The target is a DUF4174 domain-containing protein from Gammaproteobacteria, and the sequence used here may be just one domain of it. Its binding site spans loops, helices and a short piece of strand, and it is approached by a nanobody of 120 residues.

Target sequence: MRKFLLASLFSTLIGAGSAGAATLDDLQWDYRVIAVFTPTDTAGEQAAGELSNTVGIAGRDIAWFVASPDAMHSNLSQPIERSSITALHDTGGFQAVLVGKDGGVKARQSESLDIKAFFDEIDSMPMRQQEMQQQ

Starting nanobody: EVQLVESGGGLVQAGGSLRLSCAASGFTVSKYSTYWYRQAPGKEREWVAAINEKGSTKYADSVKGRFTISRDNSKNTVYLQMNSLKPEDTAVYYCNVDITADPTRAQHYWGQGTQVTVSS

The predicted pose of the binder on its target:
């Protein structure tokens, strides 16, 4: 299993959308995804800071993305097409979305980002429980 | 109500084949991912294979090339074709599906299991 460990580094694509690169489908079976949609760039910077400072992201194979009006932040160095990420957003305001390795949405948060709750959801999954036994 | 019922297990000689079925009711199986797990006596449950809503599949290394997961949407059923069976494949086999009944939470459902016994 190939993993990217980027806990202390994130990329910002300020003022530009990703074009023609990989999509979330290319992450399937290798990564879980946390996608956060914020109504302002300042809230996006705060959410990206929280994610980048959280221990346990890499150990759960999480690729995270924070989409704000003018920017995208991620722990992956490889660009991912913005439209594949924003397709997860089903409201007009803040939302955080957890996607499993199978590509299915597992949880949504509508008020604020709660990384601990997403970790609890991941850790309850049978596939994750097996991973923890092999680590 | 969501139900998963496994069938097709049995006793088979090493090198033989079996096909397991996971019949789903109460939901449309093609909308979600279905997983096969197995558990041998005294051991932890082990993931075996998965198929997602798009038909993409993934296998544990121990079964890759020998087992094939597939889905028949008209029968609302997922299959595990197991070829070249080995004694270490002996286990109770379970299907599992991750269905969201509340859009803020995933829900995991399990079948009752079907026994596979591979004799040398």
């Amino acid at each position: 299993m190939r993993k990217f460990l980027l806990a202390s580094l994130f990329s910002t694509l300020i003022g530009a959308g990703s074009a023609g690169a990989a999509t979330l489908d290319d992450l399937q079976w290798d990564y879980r995804v946390i996608a956060v949609f914020t109504p302002t760039d300042t809230a996006g910077e705060q959410a990206a800071g929280e994610l980048s400072n959280t221990v346990g992201i890499a150990g759960r194979d999480i690729a995270w993305f924070v989409a704000s009006p003018d920017a995208m932040h991620s722990n992956l160095s490889q660009p991912i097409e913005r439209s594949s990420i924003t397709a997860l957003h089903d409201t007009g305001g803040f939302q955080a979305v957890l996607v499993g390795k199978d590509g299915g949405v597992k949880a949504r948060q509508s008020e604020s980002l709660d990384i601990k709750a997403f970790f609890d959801e991941i850790d309850s999954m049978p596939m994750r429980q097996q991973e923890m036994q092999q680590q | 109500e969501v139900q998963l019922v496994e069938s097709g297990g049995g006793l088979v000689q090493a090198g033989g084949s079996l096909r397991l079925s996971c019949a789903a009711s109460g939901f449309t199986v093609s909308k979600y991912s279905t997983y096969w797990y197995r558990q041998a006596p005294g051991k932890e449950r082990e993931w075996v294979a998965a198929i997602n809503e798009k038909g993409s599949t993934k296998y544990a290394d121990s079964v890759k090339g020998r087992f094939t997961i597939s889905r028949d949407n008209s029968k609302n059923t997922v299959y595990l074709q197991m070829n070249s069976l080995k004694p270490e494949d002996t286990a109770v086999y379970y299907c599992n599906v991750d269905i969201t009944a509340d859009p803020t939470r995933a829900q995991h459902y399990w079948g009752q299991g079907t026994q596979v016994t591979v004799s040398s």

Residues are numbered sequentially along each chain, without an antibody numbering scheme. All structures and binding changes described here come from computation, and none was measured in the laboratory.

In the starting model, the binder's CDR2 lies against the target's Asp25, Gln28 and Trp29, and both CDR1 and CDR2 meet its Asp102. CDR3 reaches the target's Lys106, Met125 and Pro126, while framework residues cover the stretch from Pro126 to Gln133. The starting design serves as the running best until a mutant surpasses it.

The first mutant has tyrosine in place of Asp98, in CDR3. Within the binder, this change leaves predicted affinity about where it was. The aspartate forms a salt bridge with the target's Lys106 but sits near the like charge of Asp102. Tyrosine gives up both, packing against the target's Lys106, Glu121 and Met125 and hydrogen bonding to Glu121, while the binder's Ala106 loses its hold on Lys106. Gains and losses seem to cancel, and the starting design stays.

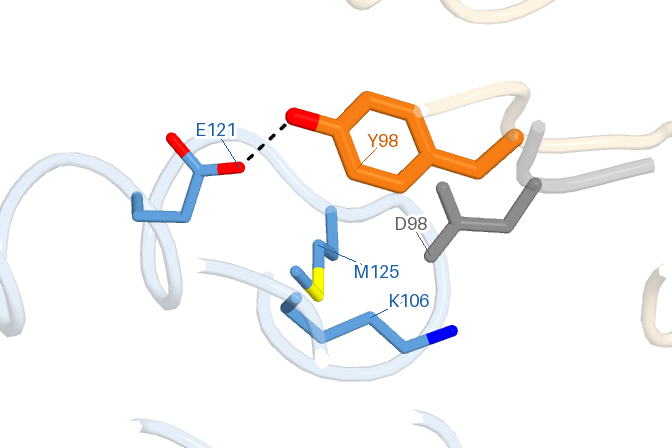
Tyrosine in place of Asp98 beside the target's Lys106, Glu121 and Met125, with the old side chain gray, the new one orange and target residues blue. Throughout, dashed lines are the polar contacts of just the one model drawn; the text goes by what most predictions agree on, which may be fewer bonds.

The next mutant combines phenylalanine in place of Tyr35 in CDR1 with isoleucine in place of Ser56 and phenylalanine in place of Lys58 in CDR2. Its affinity is estimated to be far below that of the running best. Originally, Tyr35 hydrogen bonds to the target's Asp102, Ser56 does so to Gln28 and Trp29, and Lys58 rests on Trp29. The mutant cannot be placed reliably on the target. Removing two bonding hydroxyls is a plausible cause, though the three replacements cannot be separated.

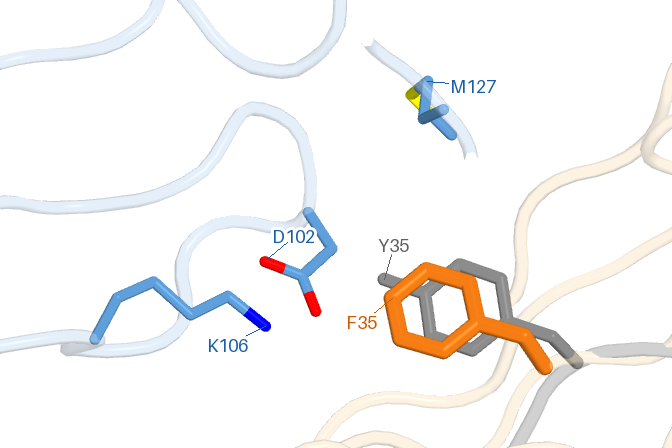
Phenylalanine in place of Tyr35, with the target's Asp102, Lys106 and Met127.

In CDR2, methionine in place of Ala50, serine in place of Asn52 and arginine in place of Lys54 have a joint predicted consequence for complex formation: a large loss. In the running best, Ala50 touches the target's Trp29, Asn52 hydrogen bonds to Gln28 and the Asp102 backbone, and Lys54 pairs with Asp25. No dependable arrangement emerges for the mutant. Methionine may crowd Trp29, or serine may be too short to bridge the two loops.

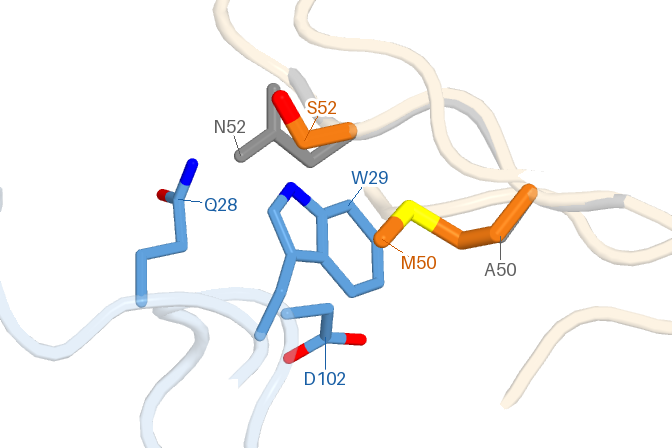
Serine in place of Asn52 and methionine in place of Ala50, laid onto the earlier pose beside the target's Gln28, Trp29 and Asp102.

With the running best as the baseline, phenylalanine in place of Glu53, also in CDR2, raises predicted affinity. The glutamate only grazes the target's Asp102 and Gly103, whereas the ring lies against Gly103 and Gly104. Glycines leave their backbone exposed to a flat side chain, and removing an acid from beside Asp102 may also help. This mutant becomes the running best.

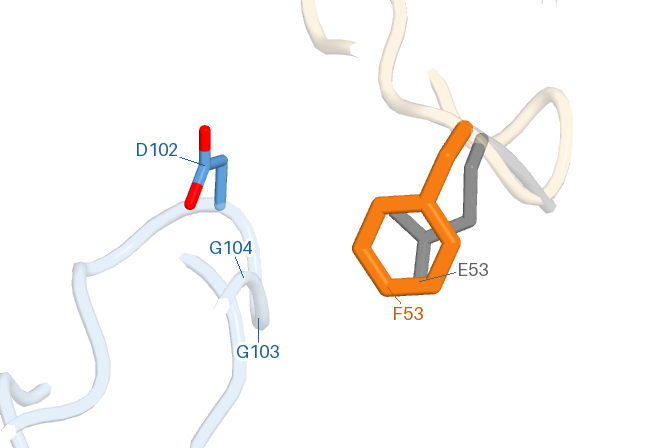
Phenylalanine in place of Glu53, with the target's Asp102, Gly103 and Gly104.

Leucine in place of Asp98 is a predicted loss for binding. It packs against the target's Lys106 and Met125 and removes the like charge near Asp102, but forfeits the salt bridge to Lys106. Unlike tyrosine, it offers no hydrogen bond in exchange, which may explain the difference. The replacement is set aside.

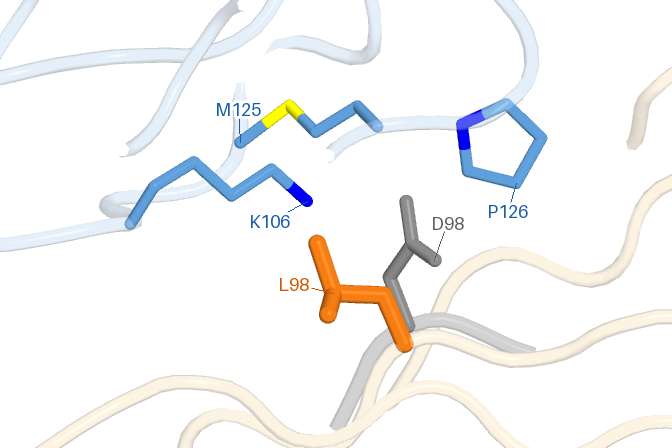
Leucine in place of Asp98, with the target's Lys106, Met125 and Pro126.

When leucine in place of Asp98 is joined by alanine in place of Ser33 in CDR1 and valine in place of His108 in CDR3, predicted binding moves upward. Ala33 still touches the target's Asp102, without the serine's hydrogen bond. Leu98 trades the salt bridge for contact with the target's Met125, and Val108 rests on Pro126 as the histidine did. Since leucine alone was unfavorable, the gain appears to depend on one or both of its companions. All three enter the running best.

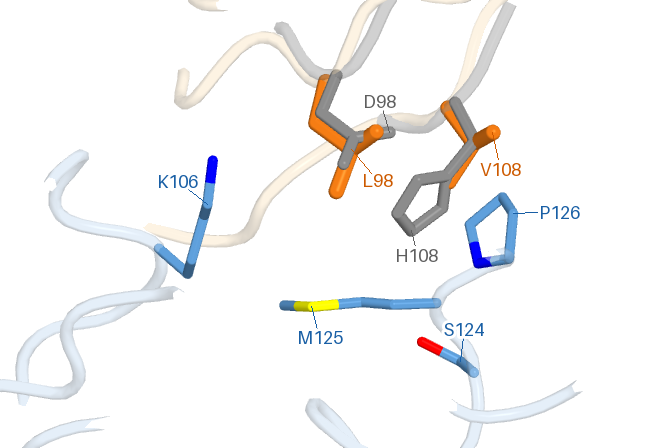
Leucine in place of Asp98 and valine in place of His108, with the target's Lys106, Ser124, Met125 and Pro126.

Restoring serine in place of Ala33 decreases the binder's predicted affinity. The hydrogen bond to the target's Asp102 returns and the binder's Phe53 gains contact with Gly104, but its Tyr35 no longer packs on Asp102. This reversal isolates alanine as a contributor to the preceding gain, and Ala33 stays. A hydrogen bond may not repay the cost of stripping water from a hydroxyl and disturbing a neighbor.

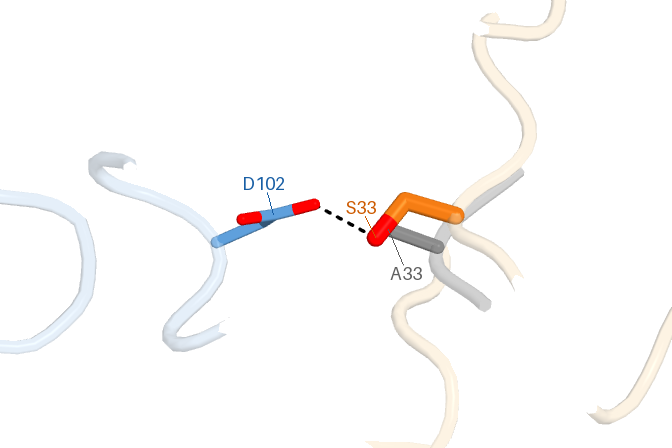
Serine in place of Ala33, with the target's Asp102.

A mutant with serine in place of Thr100, in CDR3, has an estimated affinity close to that of the running best. Both residues hydrogen bond to the backbone of the target's Val105, and serine also touches Lys106. The threonine's methyl group seems to matter little, and the running best is unchanged.

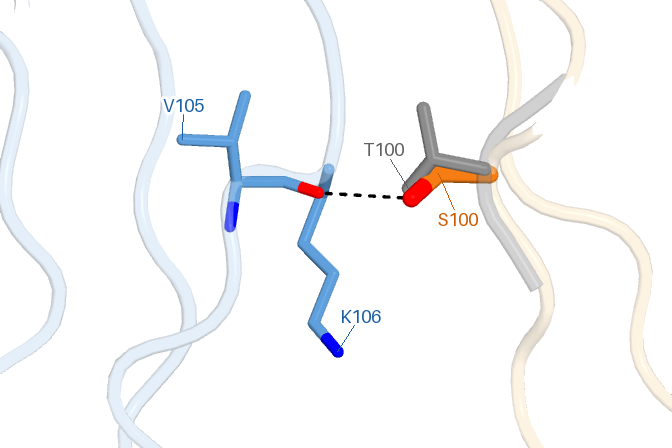
Serine in place of Thr100, with the target's Val105 and Lys106.

For serine in place of Thr57 in CDR2, with arginine in place of Thr100 and glutamine in place of Arg105 in CDR3, the computed effect on complex formation is a loss. Position 57 only brushes the target's Trp29 either way. Arg100 gives up the hydrogen bond to the target's Val105 and brings a positive charge near its Arg108, while Gln105 loses the salt bridge to its Glu121. Either change of charge could be responsible, and none of the three is kept.

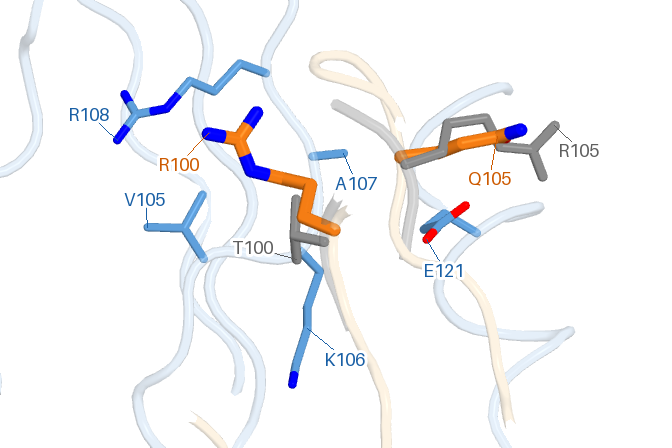
Arginine in place of Thr100 and glutamine in place of Arg105, with the target's Val105, Lys106, Arg108 and Glu121.

Relative to the running best, valine in place of Ala33 together with arginine in place of Thr104, in CDR3, sharply lowers predicted affinity. Ala33 sits against the target's Asp102, and Thr104 skims its Lys106, Ala107 and Arg108. The mutant has no trustworthy bound model, so explanations are tentative: valine may be too bulky beside Asp102, or arginine may be repelled by the basic strand.

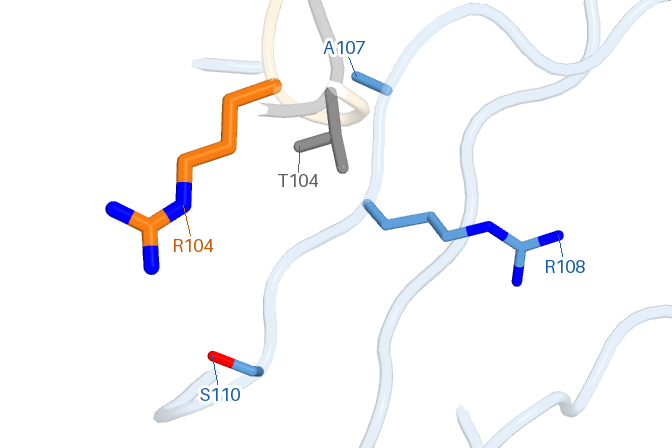
Arginine in place of Thr104, with the target's Ala107, Arg108 and Ser110.

Serine in place of Thr100, paired with leucine in place of Ala106 in CDR3, is a predicted gain for binding. Ser100 now touches the target's Lys106 instead of bonding to Val105. The binder's Leu106 loses the alanine's backbone hydrogen bond to Lys106 but still packs there, keeps its backbone bond to the target's Glu121, and reaches Met125. The binder's Leu98 also gains contact with Pro126. Because serine alone made little difference, leucine is the likely source of the gain, probably by extending the nonpolar contact. Both are carried forward.

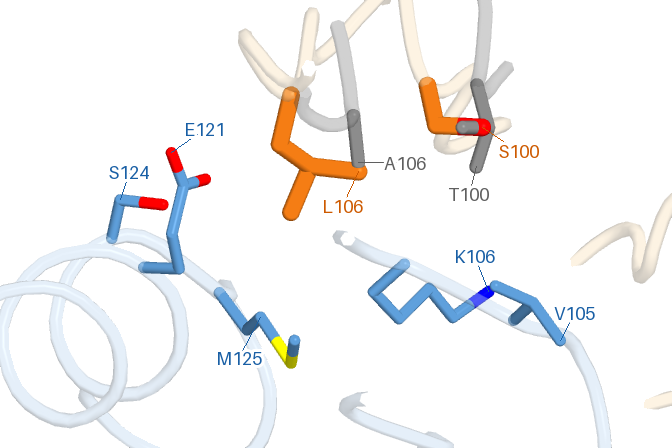
Leucine in place of Ala106 and serine in place of Thr100, with the target's Val105, Lys106, Glu121 and Met125.

With valine in place of Ser100, serine in place of Thr104 and proline in place of Leu106, the direction of predicted binding is downward. Position 100 still touches the target's Lys106, and position 104 remains peripheral. Proline, which has no backbone NH, keeps contact with Lys106 but loses Met125 and the hydrogen bond to Glu121, and the binder's Leu98 slips off Pro126. These losses point to proline without isolating it, and the running best stands.

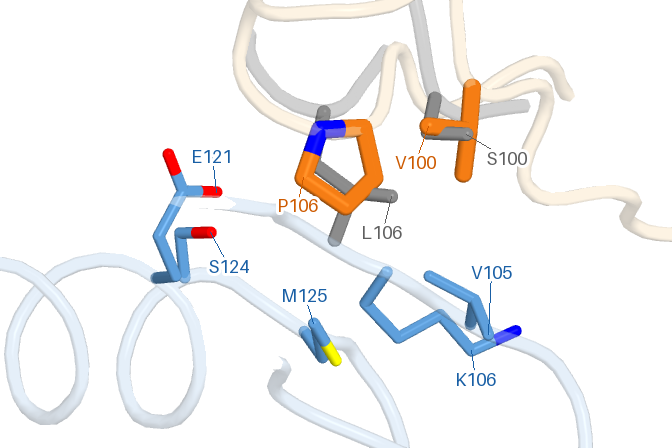
Proline in place of Leu106 and valine in place of Ser100, with the target's Val105, Lys106, Glu121 and Met125.

Arginine in place of Pro103, in CDR3, does not appreciably alter predicted affinity. Neither residue makes lasting contact with the target, which probably explains why so different a side chain is tolerated. Proline is retained.

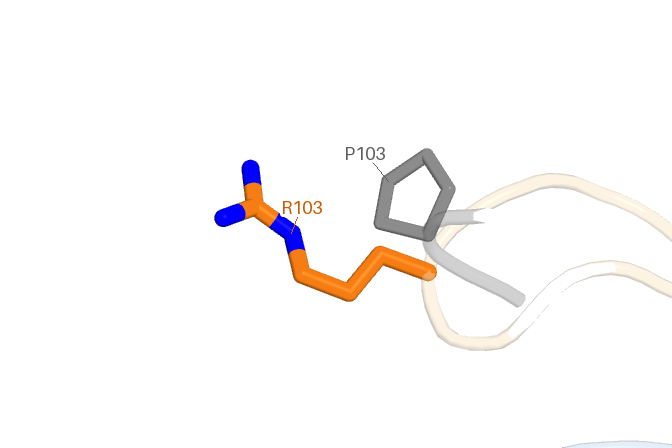
Arginine in place of Pro103, with no target residue near enough to be drawn.

The mutant with threonine in place of Phe53, phenylalanine in place of Leu98 and threonine in place of Val108 has an estimated affinity far below that of the running best. Thr53 abandons the target's Gly103 and Gly104, and Thr108 leaves Pro126. Phe98 still covers Met125 and Pro126, but the binder's Leu106 loses its backbone bond to Glu121. Losing two packing contacts at once likely accounts for much of the drop, and the mutant is discarded.

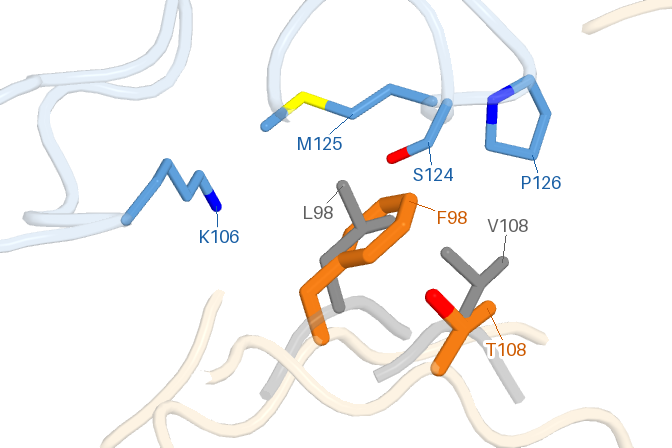
Phenylalanine in place of Leu98 and threonine in place of Val108, with the target's Lys106, Ser124, Met125 and Pro126.

Methionine in place of Asn52, with asparagine in place of Thr104, brings a large predicted loss in complex formation, and neither is adopted. Thr104 scarcely reaches the target's Glu121, whereas Asn52 packs on Trp29 and Asp102 and hydrogen bonds to both loops, bonds that methionine cannot reproduce. No convincing complex is modelled. Both mutants lacking Asn52 fare this way, which suggests that it is an anchor, although it was never replaced alone.

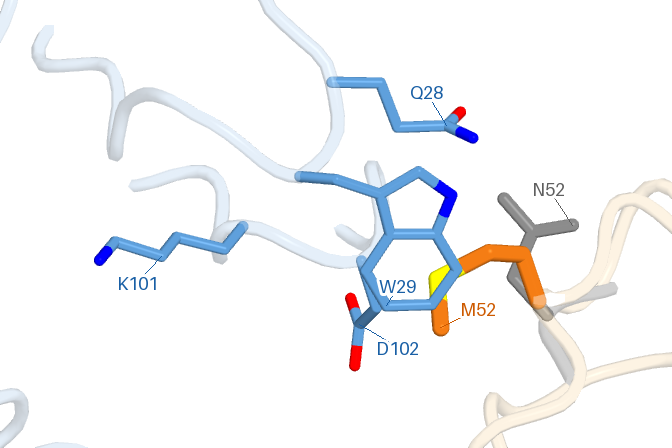
Methionine in place of Asn52, laid onto the earlier pose beside the target's Gln28, Trp29, Lys101 and Asp102.

The best design overall carries Ala33, Phe53, Leu98, Ser100, Leu106 and Val108. It is predicted to bind far better than the start, with a confidently modelled interface.

Final nanobody: EVQLVESGGGLVQAGGSLRLSCAASGFTVSKYATYWYRQAPGKEREWVAAINFKGSTKYADSVKGRFTISRDNSKNTVYLQMNSLKPEDTAVYYCNVLISADPTRLQVYWGQGTQVTVSS

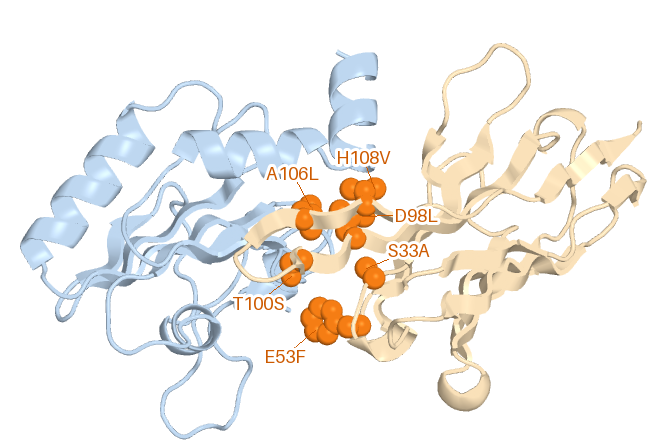
The whole final complex, with the target pale blue, the binder pale orange and side chains that differ from the start as orange spheres.

For this target, the predictions favor a polar core flanked by nonpolar packing. In the core, the binder's Tyr35, Asn52 and Ser56 hydrogen bond to the target's Asp102, Gln28 and Trp29, Lys54 pairs with Asp25, and Ala50 and Lys58 rest on Trp29. Binder position 33 does best with alanine, and position 53 with an aromatic ring over the target's Gly103 and Gly104. On the other flank, Leu106, supported by Leu98 and Val108, covers the target's Lys106, Met125 and Pro126, while framework residues Tyr37, Trp47 and Trp110 hold Pro126 and Met127. Position 100 accepts serine or threonine, and position 103 appears permissive.

The predictions disfavor serine at 33 and, on its own, leucine at 98. On the weaker evidence of combined replacements, they also argue against stripping the core's hydrogen bonding groups, putting arginine near the target's Lys106 and Arg108, placing proline at binder position 106, and using threonine at 53 or 108.